Researcher: What are we looking at, and how does the starting design sit on its target?

Modeller: The target is a peptidase inhibitor family I36 protein from Streptomyces, and the binder is a 72-residue minibinder. Every structure and every binding outcome we discuss is computed by a predictive model, not measured.

Target sequence: MGHTGRCASSHICLYYGSGESGAKFTRAYDDNSAKITLAIPDLAGYTFDSSGSGAGQAVKNNAASAEIYGSHCSMWVYYNSNYGGNIDYFGDSSYGQLWYTYNQNASLKAGCP

Starting binder sequence: VNLGGPSMPMRFNNKPELIKKTAKYLKSLGVRAEIEDGALFISLESFERALKRLGIKEDPPEALRRIVEALR

Backbone model:
Amino acid sequence: MGHTGRCASSHICLYYGSGESGAKFTRAYDDNSAKITLAIPDLAGYTFDSSGSGAGQAVKNNAASAEIYGSHCSMWVYYNSNYGGNIDYFGDSSYGQLWYTYNQNASLKAGCP
Amino acid sequence: VNLGGPSMPMRFNNKPELIKKTAKYLKSLGVRAEIEDGALFISLESFERALKRLGIKEDPPEALRRIVEALR
Repeated sequence: MGHTGRCASSHICLYYGSGESGAKFTRAYDDNSAKITLAIPDLAGYTFDSSGSGAGQAVKNNAASAEIYGSHCSMWVYYNSNYGGNIDYFGDSSYGQLWYTYNQNASLKAGCP
Repeated sequence: VNLGGPSMPMRFNNKPELIKKTAKYLKSLGVRAEIEDGALFISLESFERALKRLGIKEDPPEALRRIVEALR
């Protein structure tokens, strides 16, 4: 199964906790769009706004795991604001620990073919 | 996995053959990449250099998405 059930179809999710646990930050993307369908150049000013561990805390530099649920579109999370540094890349309908952007997640994009 | 610089682990749940195909293709372009724990760790520096030599203007993750789609 390519999704956890915690991230809605055609959404990306960042999770406060490892193993896709705790509070989440989520955004819809348009899976019929070409190229970049979601771009967040700075995660500053966003909070984990679901219930769970980490609720109300800042998303920037504070996420442990991530998910994209949907076909054909991928998400990638950057270490620095404005799309710089190491990247954790998630193919369509993928989830897992942030490895190189763990608690250093500063920007992200989602893109389609 | 240590590739000597900034890296991009690519994970693609439930697609191990596509990960293998992608790794083989990237290595054929001279890109440093290793599969570990079901994910493909890609050296960003070597990928950027390969893209530049091929005249491809896309950033590595954008180019990667297109490559993966072509290999699907």

The binder's first strand, around Ser7 to Phe12, pairs backbone to backbone with the target's Ile87, Tyr89 and Gly91. Beside it, binder Phe41 covers the target's Trp99 and Tyr100, while binder Leu44 reaches Ile87. The binder's last helix lays Pro61 and Glu62 over the target's Trp76, and its terminal Arg72 forms a salt bridge with target Asp92.

Researcher: Start in the middle of that first strand, with M10Y. Met10 rests against the target's Tyr89. What does a bulky aromatic do there?

Modeller: Predicted affinity falls, so the starting design remains the reference. The binder shifts, and Tyr10 now meets the target's Ile87 instead of Tyr89. Ser7 gives up its backbone hydrogen bonds to Asn86 and Ile87, although Pro9 picks up pairing with Ile87. The rigid, larger ring probably fits this spot less well than flexible methionine.

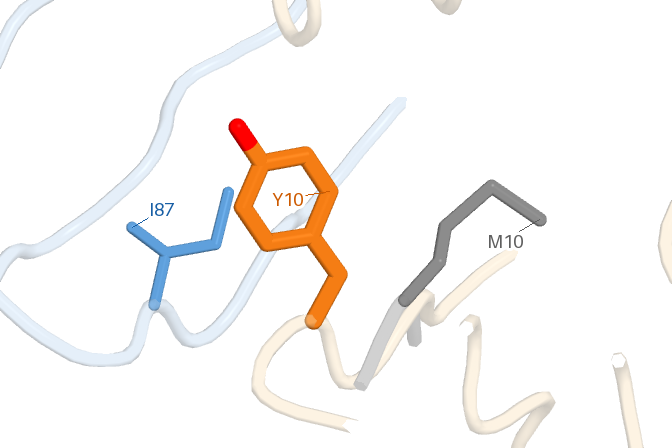
M10Y near the target's Ile87, with the old side chain gray, the new one orange and target residues blue; the old binder is laid onto the new pose. In every panel, a dashed line is a polar contact in that particular model; only those that persist from model to model count as bonds in the text.

Researcher: Now L44A, on helix 2. Leu44 touches the target's Ile87, and alanine is much smaller. Does the mutant suffer?

Modeller: No, predicted affinity rises, and L44A enters the reference. Ala44 has no lasting target contact, but the pose shifts: binder Met10 now reaches Ile87, and Pro9 pairs with Ile87 and touches Asn86. Less bulk at position 44 may permit that resettling, though the contacts alone don't prove it.

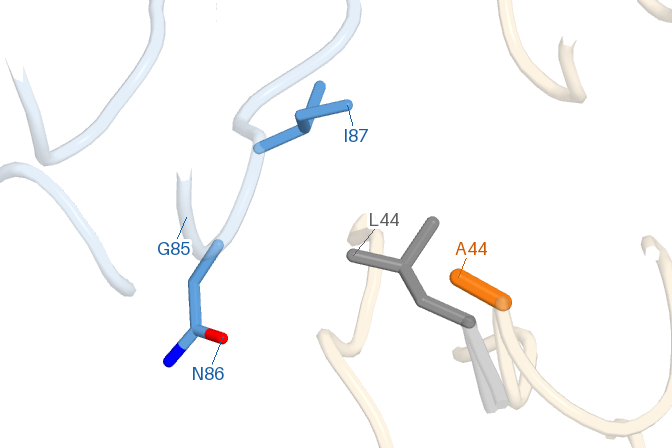
L44A, with the target's Gly85, Asn86 and Ile87 drawn.

Researcher: With Ala44 in place, consider F41H on strand 3. Phe41 lies across the target's Trp99 and Tyr100. Can a smaller, more polar ring replace it?

Modeller: Here there is a large predicted loss, and the reference keeps Phe41. His41 still contacts Trp99 and gains a hydrogen bond to Tyr100. Elsewhere, binder Glu69 and Arg72 lose their contacts with the target's His72, and Asn14 leaves Gly91. Those losses may contribute, but the local exchange doesn't explain so large a drop.

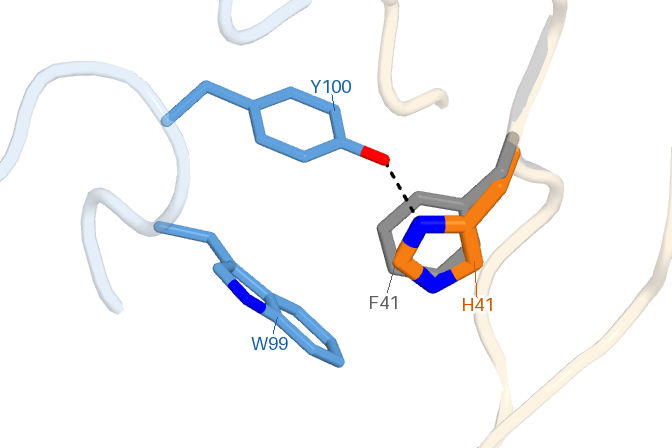
F41H, with the target's Trp99 and Tyr100 drawn.

Researcher: Next, a double mutant, P9L/R65M. Pro9 pairs with the target's Ile87 and touches Asn86 and Tyr100. Arg65, on helix 3, lies against Trp76, Cys112 and Pro113, with hydrogen bonds to Tyr89 and the backbone of Cys112.

Modeller: Together they bring a predicted gain, and both join the reference. Leu9 pairs with Ile87 and Tyr89 and covers Trp99 and Tyr100. Met65 spans Ser74, Trp76, Gly111, Cys112 and Pro113. Proline restricts backbone hydrogen bonding, so its removal may favor strand pairing; an uncharged side chain may also suit the surface near Trp76. Neither substitution can be credited alone.

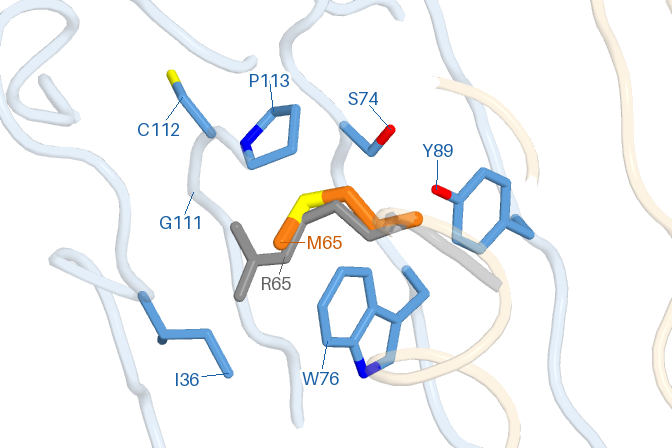
R65M, with the target's Ile36, Ser74, Trp76, Tyr89, Gly111, Cys112 and Pro113 drawn.

Researcher: What about N13I, just past the strand? Asn13 touches the target's Ser94 and Tyr95, with hydrogen bonds from both its backbone and its side chain.

Modeller: Predicted affinity holds about level, so Asn13 stays. Ile13 loses the side-chain hydrogen bonds but keeps the backbone one to Ser94 and still touches both residues. The retained contacts may offset the lost polarity.

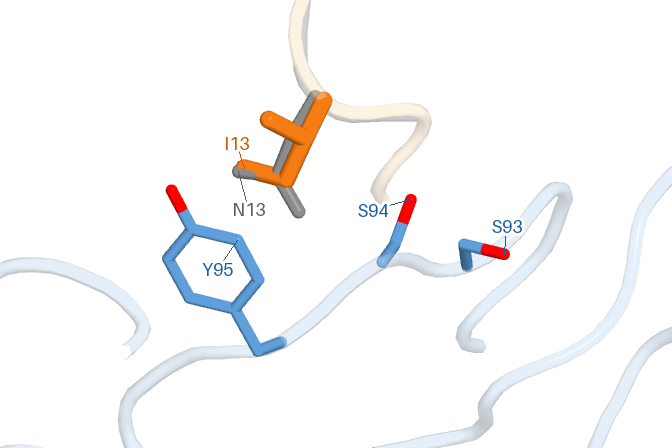
N13I, with the target's Ser93, Ser94 and Tyr95 drawn.

Researcher: Now a triple mutant, F12M/F41H/A44L. Phe12 contacts the target's Tyr89, Gly91 and Asp92; Phe41 covers Trp99 and Tyr100; Ala44 touches nothing steadily. It revisits histidine at 41 and restores leucine at 44.

Modeller: Predicted affinity rises, and all three are carried forward. Met12 keeps Gly91 and Asp92, His41 contacts Trp99 and Tyr100 and hydrogen-bonds to the latter, and Leu44 again meets Ile87. Histidine can combine ring contact with polarity beside Tyr100, but its effect evidently depends on the background. The trio doesn't reveal which substitution helps.

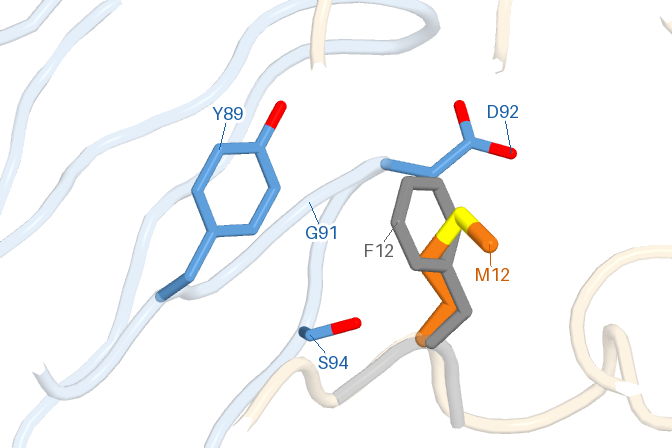
F12M, with the target's Tyr89, Gly91, Asp92 and Ser94 drawn.

Researcher: Try L44T/R72Y on that reference. Leu44 touches the target's Ile87, while Arg72 contacts His72, hydrogen-bonds to it and forms a salt bridge with Asp92.

Modeller: The pair is predicted to perform about the same, so neither is adopted. Thr44 has no steady contact. Tyr72 still touches His72 and replaces the salt bridge with a hydrogen bond to Asp92. That remaining polar contact may soften the loss of charge.

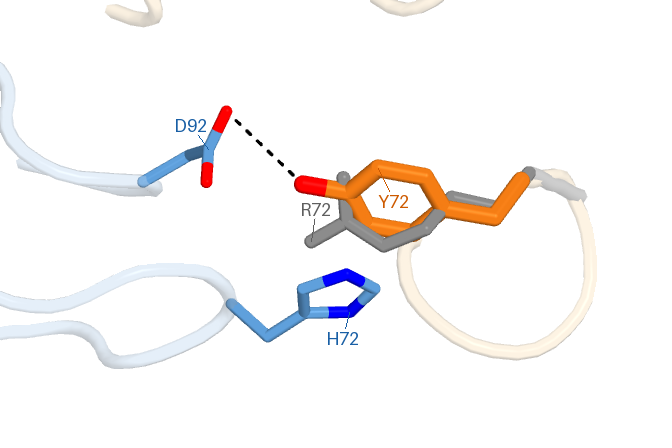
R72Y, with the target's His72 and Asp92 drawn.

Researcher: Back to position 10, this time with M10R. Met10 sits against the target's Tyr89. Could arginine do more there?

Modeller: It brings a large predicted loss, and Met10 stays. Arg10 keeps the Tyr89 contact and even adds a hydrogen bond to it, but Met12 loses Gly91 and Met65 loses Trp76. Placing a charge here may cost more than the new bond returns. Both the aromatic and the charged replacement therefore do worse than methionine.

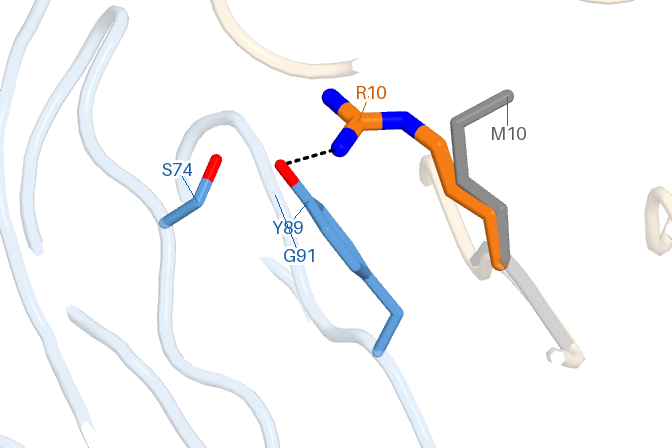
M10R, with the target's Ser74, Tyr89 and Gly91 drawn.

Researcher: How about H41M/L64V? His41 touches the target's Trp99 and Tyr100 and hydrogen-bonds to Tyr100; Leu64, on helix 3, rests against Tyr89.

Modeller: There is no clear predicted change, and the reference stands. Met41 only grazes Tyr100, while Val64 preserves the Tyr89 contact. Binder Arg11 also loses its backbone hydrogen bond to Ser94, and Asn13 loses Tyr95. The contacts don't show what compensates for this.

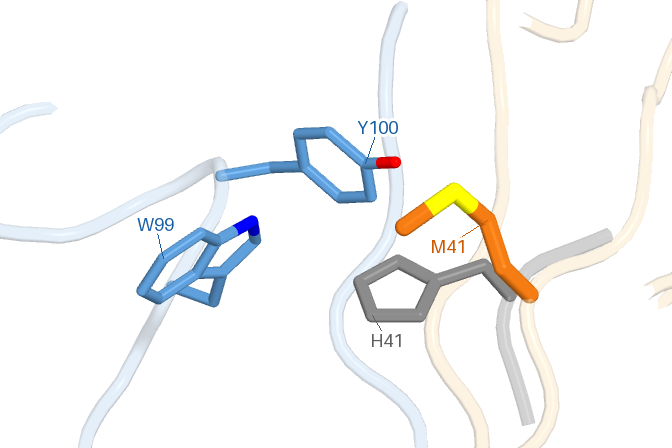
H41M, with the target's Trp99 and Tyr100 drawn.

Researcher: Consider M8P/N13V/P61G. Met8 lies against the target's Ile87 and Tyr89; Asn13 binds Ser94 and Tyr95; Pro61 covers Trp76, Ile87 and Tyr89.

Modeller: The triple mutant suffers a large predicted loss and is set aside. Pro8 retains only Ile87, Gly61 has just glancing contacts, and Ser7 loses its backbone pairing with Ile87. Val13 keeps a backbone hydrogen bond to Ser94. Glycine's missing side chain and proline's restricted backbone are plausible causes, but the substitutions aren't separated.

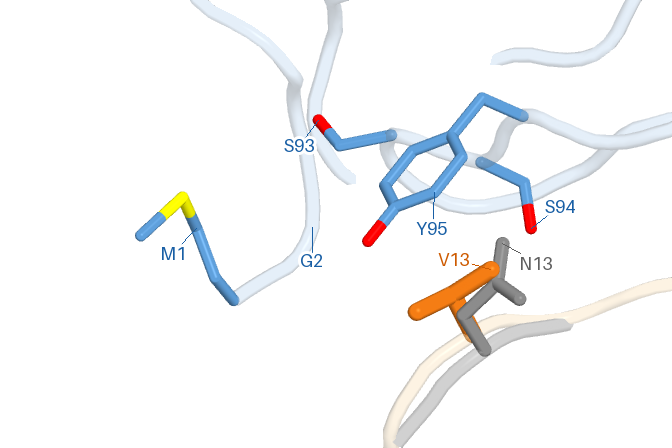
N13V, with the target's Met1, Gly2, Ser93, Ser94 and Tyr95 drawn.

Researcher: And H41R/L64I/M65R? His41 meets the target's Trp99 and Tyr100, Leu64 meets Tyr89, and Met65 spans Ser74, Trp76, Gly111, Cys112 and Pro113.

Modeller: Predicted affinity falls, so the reference is unchanged. Arg41 only brushes Tyr100, Ile64 keeps Tyr89, and Arg65 retains just Gly111 and Cys112. Adding charge at 41 and 65 may weaken the coverage of aromatic surface, although the three effects can't be told apart.

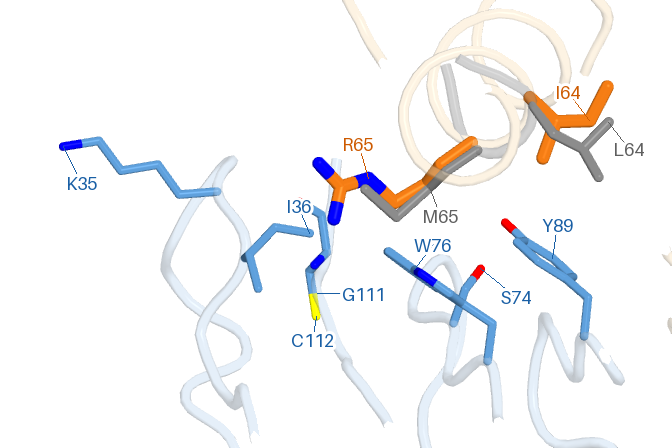
M65R and L64I, with the target's Lys35, Ile36, Ser74, Trp76, Tyr89, Gly111 and Cys112 drawn.

Researcher: Take N14Y/E62M next. Asn14 has no steady target contact, and Glu62 lies against the target's Ile36 and Trp76.

Modeller: Predicted affinity barely moves, and neither substitution is kept. Tyr14 gains contact with Tyr95, while Met62 covers the same two residues as Glu62. Since Met62 preserves that contact, the charge at 62 may matter little here.

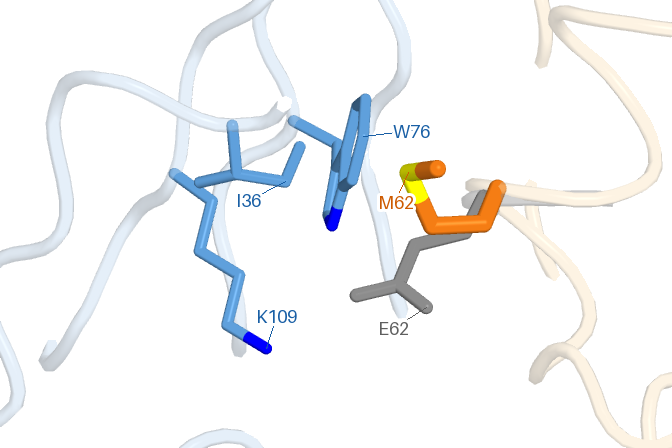
E62M, with the target's Ile36, Trp76 and Lys109 drawn.

Researcher: Suppose E62M is paired with L9I instead. Leu9 pairs with the target's Ile87 and Tyr89 and covers Trp99 and Tyr100; Glu62 touches Ile36 and Trp76.

Modeller: Again the prediction is about level, and the reference keeps Leu9 and Glu62. Ile9 maintains every Leu9 contact and adds Asp88, whereas Met62 loses Trp76. Leucine and isoleucine are similar in size and polarity, which fits the small difference.

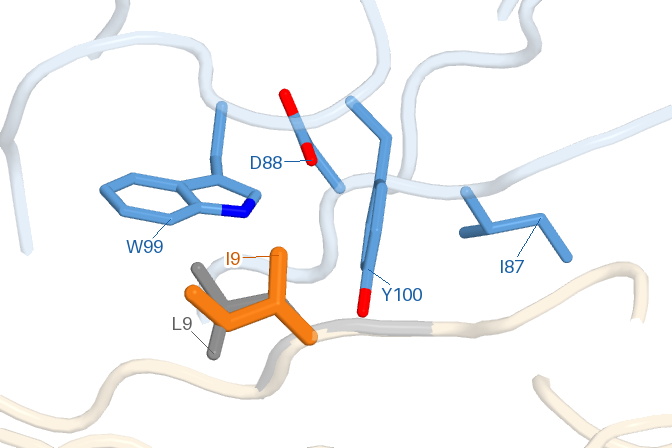
L9I, with the target's Ile87, Asp88, Trp99 and Tyr100 drawn.

Researcher: What does R11Q/L64Q do? Arg11 pairs with the target's Tyr89 and Gly91, touches Phe90 and Gly96, and hydrogen-bonds to Ser94 and the backbone of Gln97. Leu64 rests on Tyr89.

Modeller: No meaningful change is predicted, so both original residues remain. Gln11 loses Gly96 but keeps the pairing, Phe90 and both other hydrogen bonds. Gln64 still contacts Tyr89. At 11, a polar side chain without charge seems able to do much the same work.

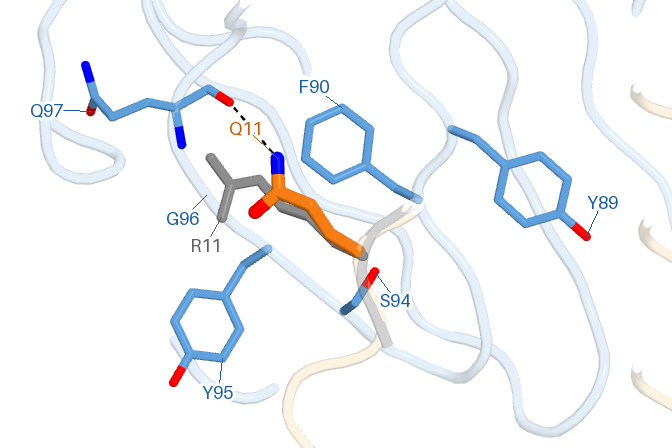
R11Q, with the target's Tyr89, Phe90, Ser94, Tyr95, Gly96 and Gln97 drawn.

Researcher: Now S7H/P61M/E62Q. Ser7 uses its backbone to bond with the target's Asn86 and Ile87, and touches Tyr100. Pro61 covers Trp76, Ile87 and Tyr89; Glu62 touches Ile36 and Trp76.

Modeller: This mutant shows a predicted loss, and none of it is retained. His7 and Met61 reproduce the old contacts, while Gln62 loses Trp76. Binder Asp59 even gains a salt bridge with Lys109. The contacts offer no adequate explanation for the decline.

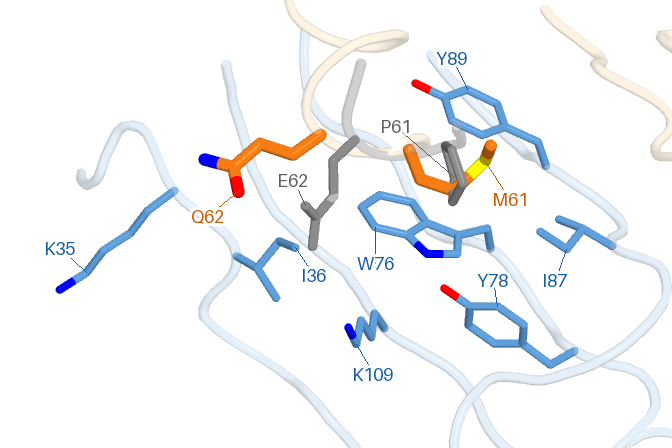
P61M and E62Q, with the target's Lys35, Ile36, Trp76, Tyr78, Ile87, Tyr89 and Lys109 drawn.

Researcher: Does P6V/R72Q behave differently? Pro6 only skims the target's Asn86; Arg72 contacts and hydrogen-bonds to His72 and forms a salt bridge with Asp92.

Modeller: Predicted affinity is essentially steady, and the reference remains. Val6 gains fuller contact with Gly85 and Asn86, while Gln72 merely grazes His72. The gain at one end may balance the loss of charge at the other.

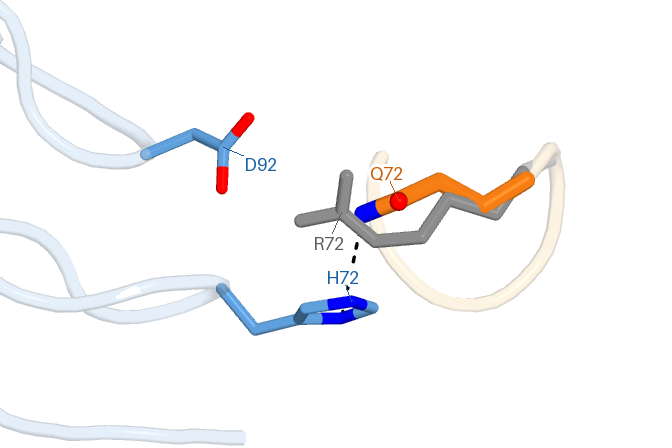
R72Q, with the target's His72 and Asp92 drawn.

Researcher: Next is S7F/L9R/N13A. Ser7 pairs with the target's Ile87 and touches Tyr100; Leu9 pairs with Ile87 and Tyr89 and covers Trp99 and Tyr100; Asn13 binds Ser94 and Tyr95.

Modeller: The overall prediction is unchanged, so these aren't adopted. Phe7 and Arg9 keep the contacts of the residues they replace. Ala13 loses its hydrogen bonds, but Arg11 gains one to the backbone of Tyr95. Preserved strand pairing may explain the tolerance.

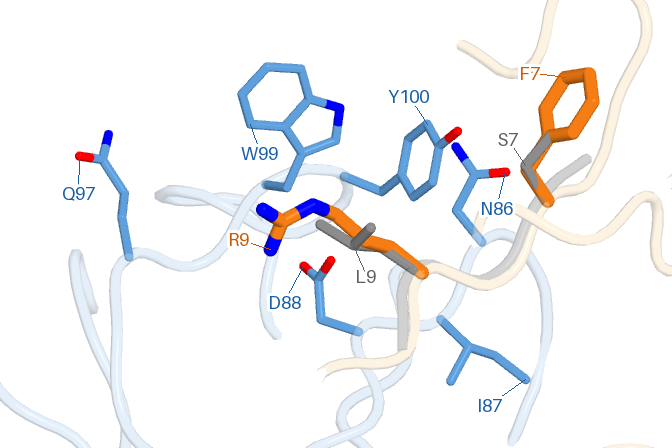
L9R and S7F, with the target's Asn86, Ile87, Asp88, Gln97, Trp99 and Tyr100 drawn.

Researcher: And M65L/E69R? Met65 spans the target's Ser74, Trp76, Gly111, Cys112 and Pro113. Glu69 touches His72 and Pro113 and hydrogen-bonds to His72.

Modeller: It comes out about equal, leaving the reference as it was. Leu65 keeps Cys112 and Pro113 and adds a backbone hydrogen bond to Tyr89; Arg69 keeps only Pro113. Leucine's uncharged character may preserve enough of methionine's role.

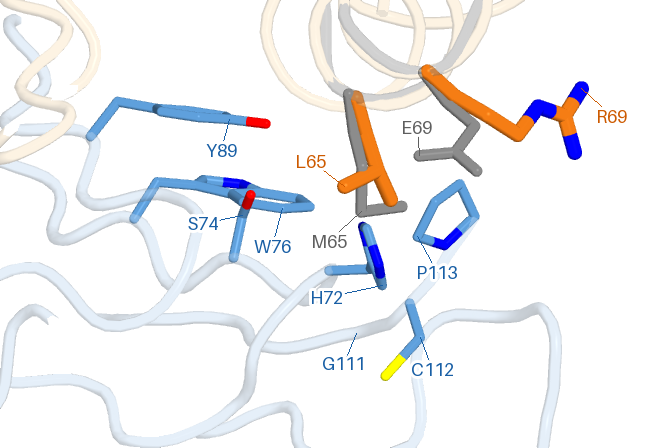
M65L and E69R, with the target's His72, Ser74, Trp76, Tyr89, Gly111, Cys112 and Pro113 drawn.

Researcher: Which design stands as the overall best?

Modeller: It is the reference carrying P9L/F12M/F41H/R65M relative to the start, with Leu44 restored. Its predicted gain over the starting design is large, and its modelled interface is confident, but actual binding remains unknown.

Best binder sequence: VNLGGPSMLMRMNNKPELIKKTAKYLKSLGVRAEIEDGALHISLESFERALKRLGIKEDPPEALMRIVEALR

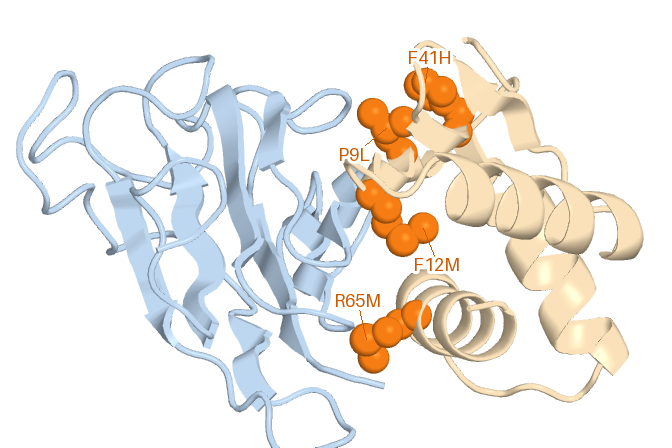
The whole final complex, with the target pale blue, the binder pale orange and the side chains that differ from the start shown as orange spheres.

Researcher: So what does this target want from a binder?

Modeller: The predictions favor a first strand whose backbone pairs with the target's Ile87, Tyr89 and Gly91. Position 10 gives the clearest lesson: keep methionine, since tyrosine and arginine each lose when tried alone. Position 9 favors a residue other than proline, with leucine, isoleucine and arginine all looking workable, though always alongside other changes or in an already improved background. Position 11 suits a long polar side chain, either arginine or glutamine.

On helix 3, position 65 appears to favor uncharged methionine or leucine near the target's Trp76 and Cys112, and arginine looks less suitable. Pro61 seems worth keeping, since both mutants that replace it lose, but other substitutions accompany each. Position 64 tolerates several side chains that reach Tyr89.

Position 41 faces Trp99 and Tyr100 and depends on context: histidine loses in one background and belongs to the best design in another. Leu44 is similarly unsettled. Positions 13 and 72 tolerate changes despite their polar contacts. The main things to avoid are bulk or charge at 10 and, more tentatively, glycine at 61 or proline at 8.